Engineer: How does a nanobody grip a site that mixes greasy helical side chains, strand tyrosines, charges and backbone groups that need hydrogen-bond partners? The target is a YabP family protein from Eubacteriales.

Target sequence: MRRMERLAEQLKLPKDTVLGAVIVTAIGNHEVCIENFRGILEYNDCCLKLQIRDGRLCICGKRLRIVCYNYEELKLTGCIESICYE

Starting nanobody: QVQLQESGGGLVQPGGSLTLSCAASGYGFRILISGWFRQAPGKENEGVAAIFVNDGTTTYADSVKGRFTISRDNAKDTVYLRMNSLKPEDTAIYYCASDIINTEPNTLKLYWGQGTQVTVSS

This is the structural model for those sequences.
Amino acid sequence: MRRMERLAEQLKLPKDTVLGAVIVTAIGNHEVCIENFRGILEYNDCCLKLQIRDGRLCICGKRLRIVCYNYEELKLTGCIESICYE
Amino acid sequence: QVQLQESGGGLVQPGGSLTLSCAASGYGFRILISGWFRQAPGKENEGVAAIFVNDGTTTYADSVKGRFTISRDNAKDTVYLRMNSLKPEDTAIYYCASDIINTEPNTLKLYWGQGTQVTVSS
Repeated sequence: MRRMERLAEQLKLPKDTVLGAVIVTAIGNHEVCIENFRGILEYNDCCLKLQIRDGRLCICGKRLRIVCYNYEELKLTGCIESICYE
Repeated sequence: QVQLQESGGGLVQPGGSLTLSCAASGYGFRILISGWFRQAPGKENEGVAAIFVNDGTTTYADSVKGRFTISRDNAKDTVYLRMNSLKPEDTAIYYCASDIINTEPNTLKLYWGQGTQVTVSS
């Protein structure tokens, strides 16, 4: 069994061939848009972890919800408490 | 809980067509990405096609571009793989897979179907 990030890698989605730096756009502490990520490593009410070119991006908070997910972006809402690079 | 059920496999002649479907059933879920994989005898599992549910963006393996079309009926939570111009090398067990957000608990998990056989006779 493989996670969807591995499905995208096997299909050679454009994200694997375009290695840009992650772009994080925050609106206050309630909305974040993430671009140039490779895949989702973990997601629950408190945490979103993403694989990115240069490591991992961890977004922590409360009531986190993915509201948009496509090849261009992931949009996360909730009460965002931290954005950390790992 | 969510289950994925594939259907539509079978035996076809070279040059023929076949449409696979994969229905998601259960409660309290939202599908992010659906895709198809295949495994031929003696070969590694390979990705065939994927579709992003949010905007309908699709991607395909080079070996099937122009011949296969992935599509989705969001009202039925069903993804389709229309396979045209089939070749003997397309013979494989085809699996659907989906990244699915459950609502309780709020988590993301990868689900797989049980597979459906497609055989293209030479």

Analyst: All structures and binding outcomes here are computer predictions rather than measurements. Numbering runs sequentially along each chain, not by an antibody scheme.

Engineer: What does G35A do in the binder's CDR1?

Analyst: The modelled interaction gets much weaker. Gly35 only grazes target Leu7, and the mutant has no reliable pose. There may be no room for a methyl group.

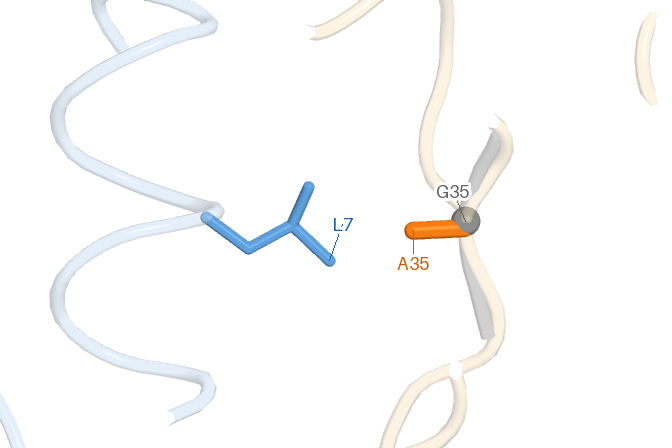
G35A overlaid on the earlier pose near target Leu7, with old side chains gray, new ones orange and target residues blue. These views use one predicted model apiece and draw its polar contacts as dashes; the text follows the consensus of the predictions, so the two can differ.

Engineer: And L108E in CDR3?

Analyst: A large predicted loss. Leu108 rests against target Ile40 and Tyr43, whereas the mutant cannot be placed confidently. Burying a carboxylate against those hydrophobic surfaces is probably costly.

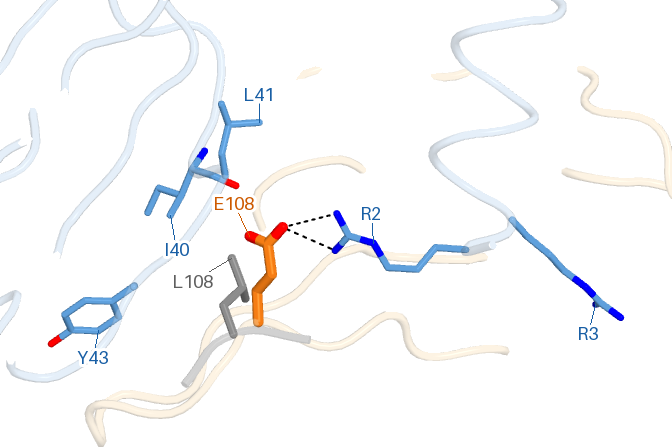
L108E near target Ile40, Leu41 and Tyr43.

Engineer: What about I33V, A50V and D55W together?

Analyst: Predicted binding is reduced. Originally, CDR1's Ile33 meets target Tyr69, while CDR2's Ala50 touches target Leu11 and its Asp55 brushes target Asn70. No dependable pose emerges, and the edits' effects cannot be separated.

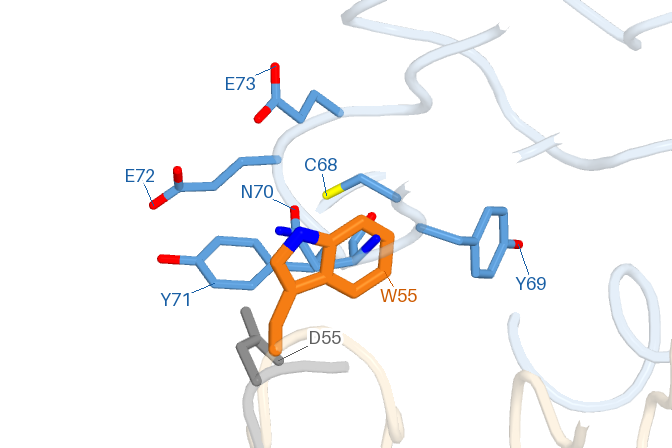
D55W overlaid on the earlier pose near target Tyr69, Asn70 and Tyr71.

Engineer: How does N106S fare in CDR3?

Analyst: It is predicted to diminish binding sharply. Asn106 hydrogen-bonds to the target's Tyr43, Asp45 and Leu64 backbone, and lies against its Tyr43 and Arg65. The mutant has no clear placement; serine is probably too short to span that network.

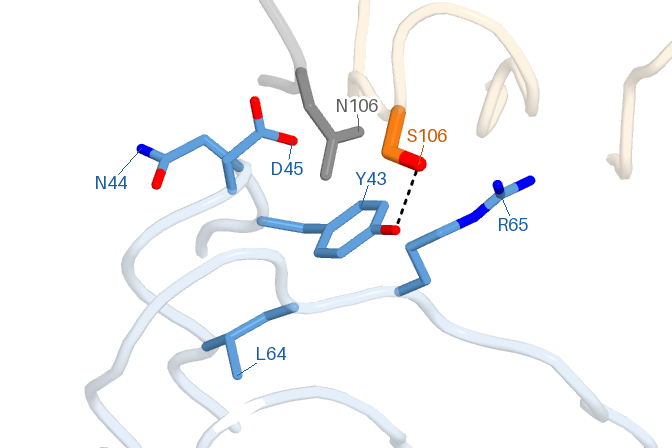
N106S near target Tyr43, Asp45 and Leu64.

Engineer: And N106Q?

Analyst: A predicted loss, with no trustworthy pose. Glutamine keeps the amide but adds a methylene, which may put it out of register with those partners.

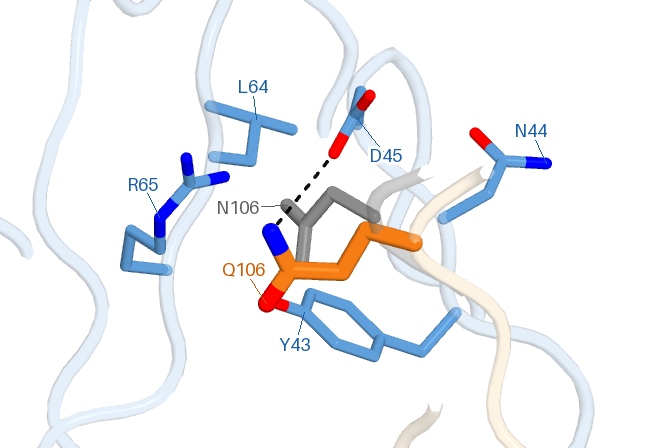
N106Q near target Tyr43, Asp45 and Arg65.

Engineer: What happens with F52P in CDR2?

Analyst: Predicted binding is essentially unchanged, so the start remains the working design. Phe52 covers target Tyr69, Asn70 and Tyr71, while proline makes no lasting contact. Other gains may compensate: binder Ile33 reaches target Tyr71, binder Asn54 hydrogen-bonds to target Tyr69's backbone, and binder Asp99 meets target Leu7.

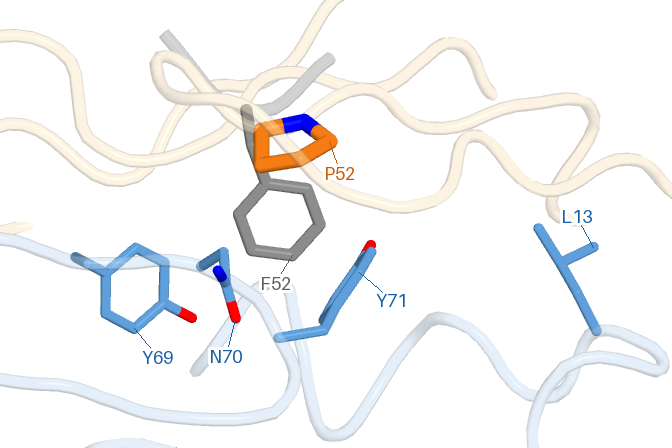
F52P near target Tyr69, Asn70 and Tyr71.

Engineer: And I33F?

Analyst: The modelled interaction stays about level, and the edit is not kept. The larger side chain trades target Tyr69 for Leu11, apparently an even exchange, while binder Trp112 gains contact with target Met4.

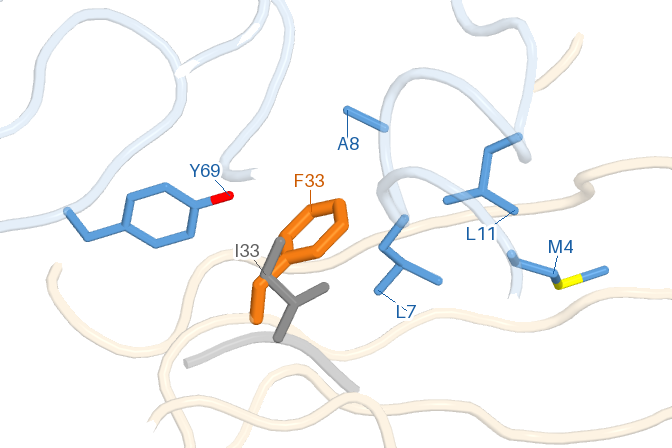
I33F near target Leu11 and Tyr69.

Engineer: What does L110Y do in CDR3?

Analyst: Predicted binding is improved, and this mutant becomes the working design. Leu110 scarcely reaches target Met4, but tyrosine lies against both Met4 and Arg6. Its broad ring plausibly suits those long, flexible side chains, although binder Phe37 loses target Leu7.

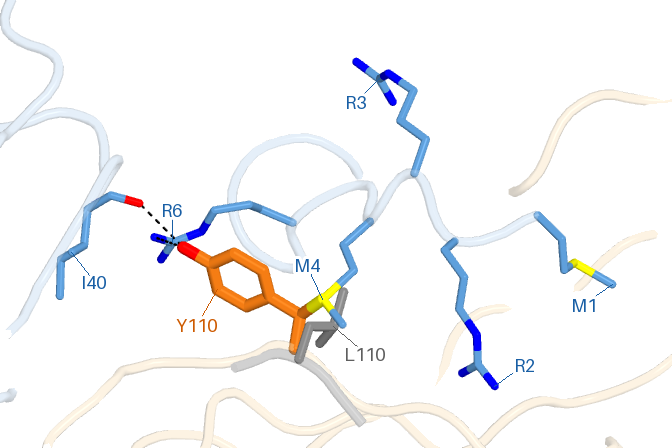
L110Y near target Met4 and Arg6.

Engineer: How about R30K in CDR1?

Analyst: The modelled interaction gets weaker. Arg30 hydrogen-bonds to target Ile66's backbone, whereas lysine only skims that residue. Binder Phe37 and Asn54 gain contacts, but not enough. Arginine's reach and geometry seem to matter beyond its charge.

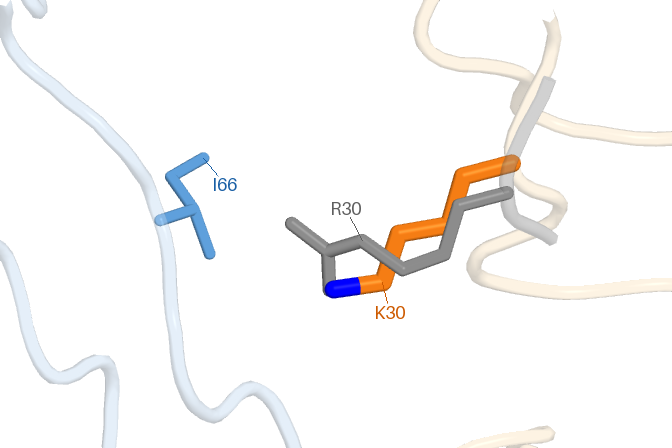
R30K near target Ile66.

Engineer: What about T57Y, A97V and I101W together?

Analyst: That mutant is inferior by the score. In CDR2, residue 57 leaves target Tyr71 for Pro14, Thr17 and Arg38, hydrogen-bonding to Pro14's backbone. In CDR3, residue 97 swaps a glancing touch on target Leu7 for Met4, and residue 101 adds target Tyr69 to Tyr43 and Ile66. But the pose shifts, costing the binder its Arg30 hydrogen bond and contacts from Ile33 and Phe52. The combined bulk may displace it.

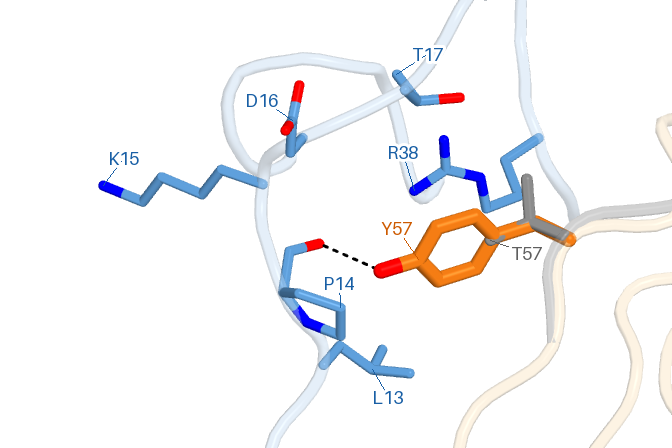
T57Y near target Pro14, Thr17 and Arg38, with the old binder overlaid on the new pose.

Engineer: And T57L, I101W and N106E?

Analyst: Predicted binding is greatly reduced, with no credible pose. The replaced residues supply contacts with target Tyr71, Tyr43 and Ile66, plus the hydrogen-bond network. Glutamate might repel target Asp45, but this mutant cannot isolate that.

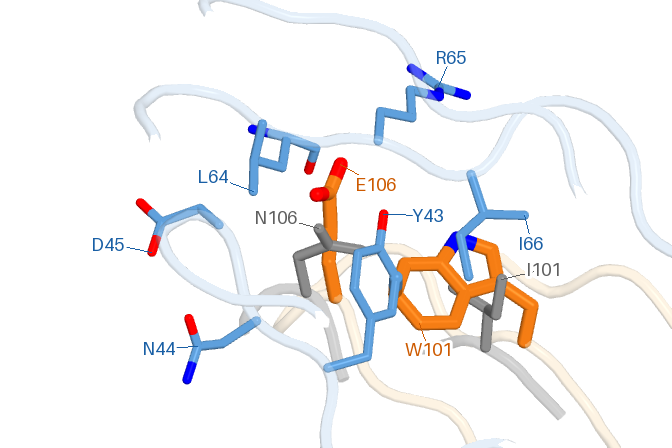
N106E and I101W near target Tyr43, Asp45 and Ile66.

Engineer: What does N106G do?

Analyst: The modelled interaction gets far weaker, and the pose is uncertain. Glycine has no side chain, so losing the amide's hydrogen bonds is the likely cause.

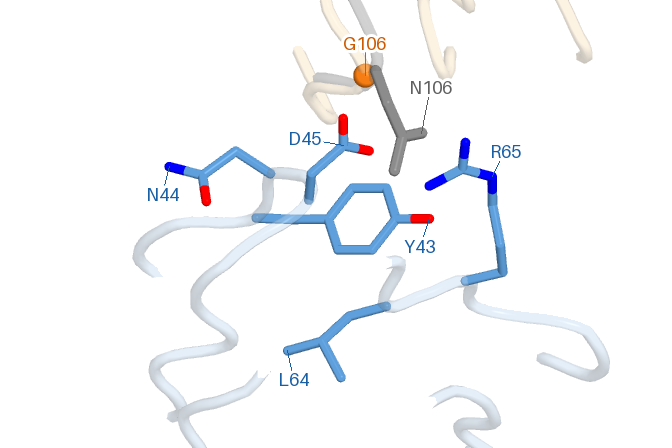
N106G overlaid on the earlier pose near target Tyr43, Asp45 and Leu64.

Engineer: And T57Y alone?

Analyst: It is predicted to boost binding and joins L110Y in the working design. Threonine and tyrosine both contact target Tyr71, but the ring may offer a broader surface. The earlier loss with T57Y therefore seems to depend on its companion edits.

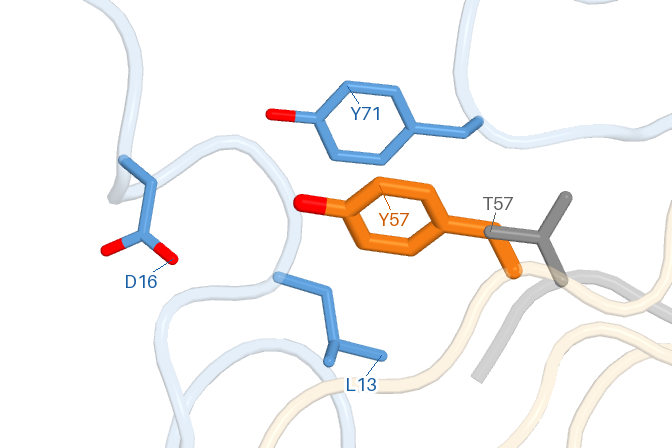
T57Y near target Leu13 and Tyr71.

Engineer: How do I33L, N54E and T59V fare together?

Analyst: A predicted gain, and all three enter the working design. In CDR2, Glu54 turns faint contact with target Cys68, Tyr69 and Asn70 into close packing and hydrogen-bonds to Tyr69's backbone, perhaps through longer reach. Binder residue 59, now nonpolar, moves from target Leu11 and Leu13 to Leu13 and Pro14. Binder residue 33 loosens its hold on target Tyr69. The credit belongs to the set.

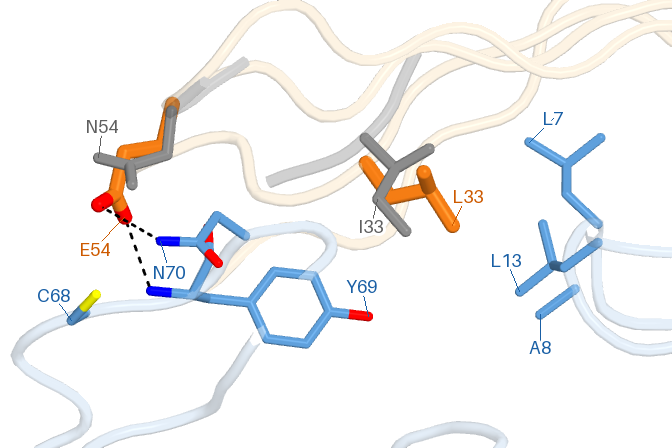
N54E and I33L near target Leu7, Cys68, Tyr69 and Asn70.

Engineer: What about L32Y, N106L and T107V?

Analyst: They are predicted to diminish binding greatly. Binder Leu106 touches target Tyr43 and Asp45 but cannot make asparagine's hydrogen bonds. Binder Tyr32 adds target Ile40 to Tyr69, residue 107 stays peripheral, and the binder's Glu54 and Ile101 lose target Asn70 and Ile66, respectively. N106L is the likeliest cause given the single mutants, though it is not isolated here.

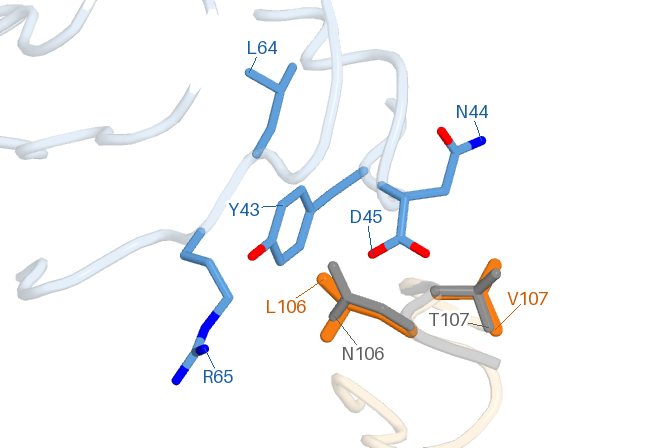
N106L and T107V near target Tyr43, Asn44 and Asp45.

Engineer: And D99R in CDR3?

Analyst: A large predicted loss. Asp99 forms a salt bridge with target Arg6, and the mutant finds no convincing pose. Reversing the charge presumably turns attraction into repulsion.

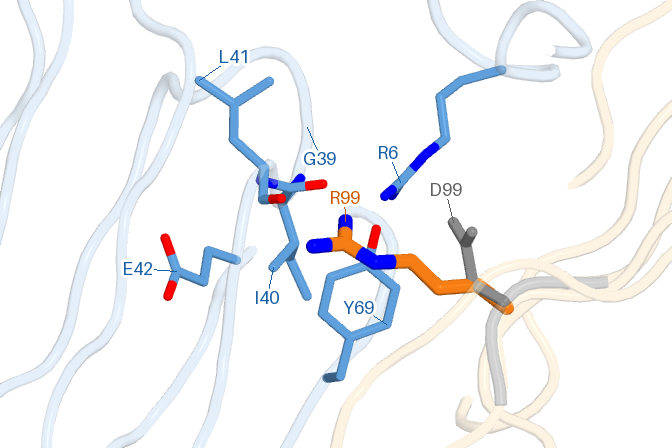
D99R overlaid on the earlier pose near target Arg6.

Engineer: What does F52K do?

Analyst: Predicted binding is sharply reduced. Lysine keeps target Tyr69 and Asn70 and hydrogen-bonds to Asn70's backbone but loses Tyr71, while binder Leu33 gains target Ala8. Since proline is tolerated in the starting design, lost packing alone is a poor explanation. Partly burying a charge may be the cost.

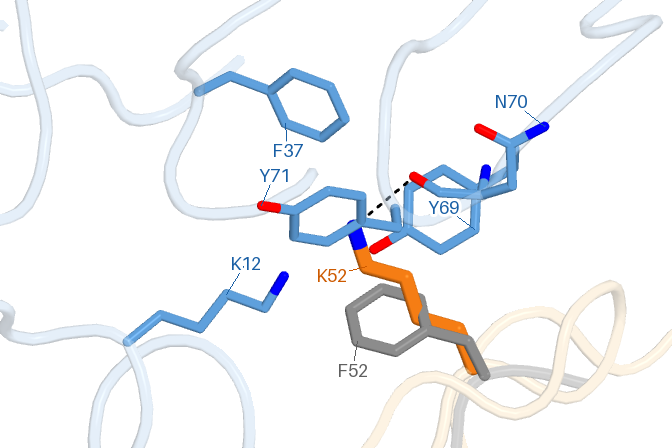
F52K near target Tyr69, Asn70 and Tyr71.

Engineer: Which design is best overall?

Analyst: The one carrying I33L, N54E, T57Y, T59V and L110Y. Its modelled interaction is much stronger than the start's, with moderate confidence in the interface.

Final sequence: QVQLQESGGGLVQPGGSLTLSCAASGYGFRILLSGWFRQAPGKENEGVAAIFVEDGYTVYADSVKGRFTISRDNAKDTVYLRMNSLKPEDTAIYYCASDIINTEPNTLKYYWGQGTQVTVSS

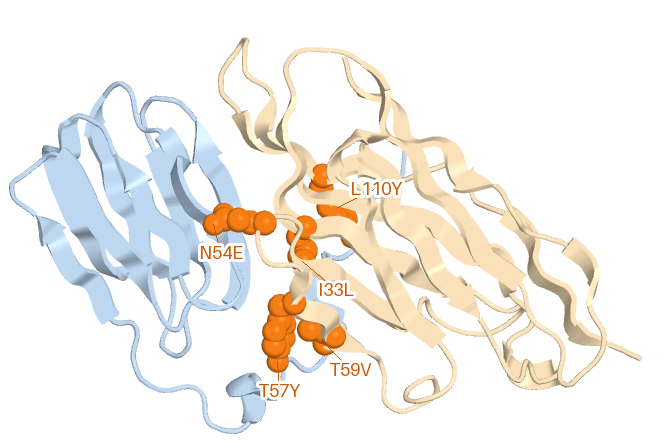
The final complex, with the target pale blue, the binder pale orange and side chains changed from the start as orange spheres.

Engineer: So what does this target want from a binder?

Analyst: In CDR3, the predictions favor asparagine at 106 for the target's Tyr43, Asp45 and Leu64 backbone, a hydrophobic residue at 108 against target Ile40 and Tyr43, and an acid at 99 facing target Arg6. They prefer tyrosine at 110 against target Met4 and Arg6, and again at CDR2's 57 against target Tyr71. In CDR1, they favor arginine at 30 for target Ile66's backbone, and glycine at 35. Binder Leu33, Glu54 and Val59 are favored as a group.

They argue against resizing the binder's Asn106 or removing its amide, placing glutamate at 108 or lysine at 52, reversing the charge at 99, and enlarging 57, 97 and 101 together. Extra contacts need not bring a predicted gain when existing hydrogen bonds are lost.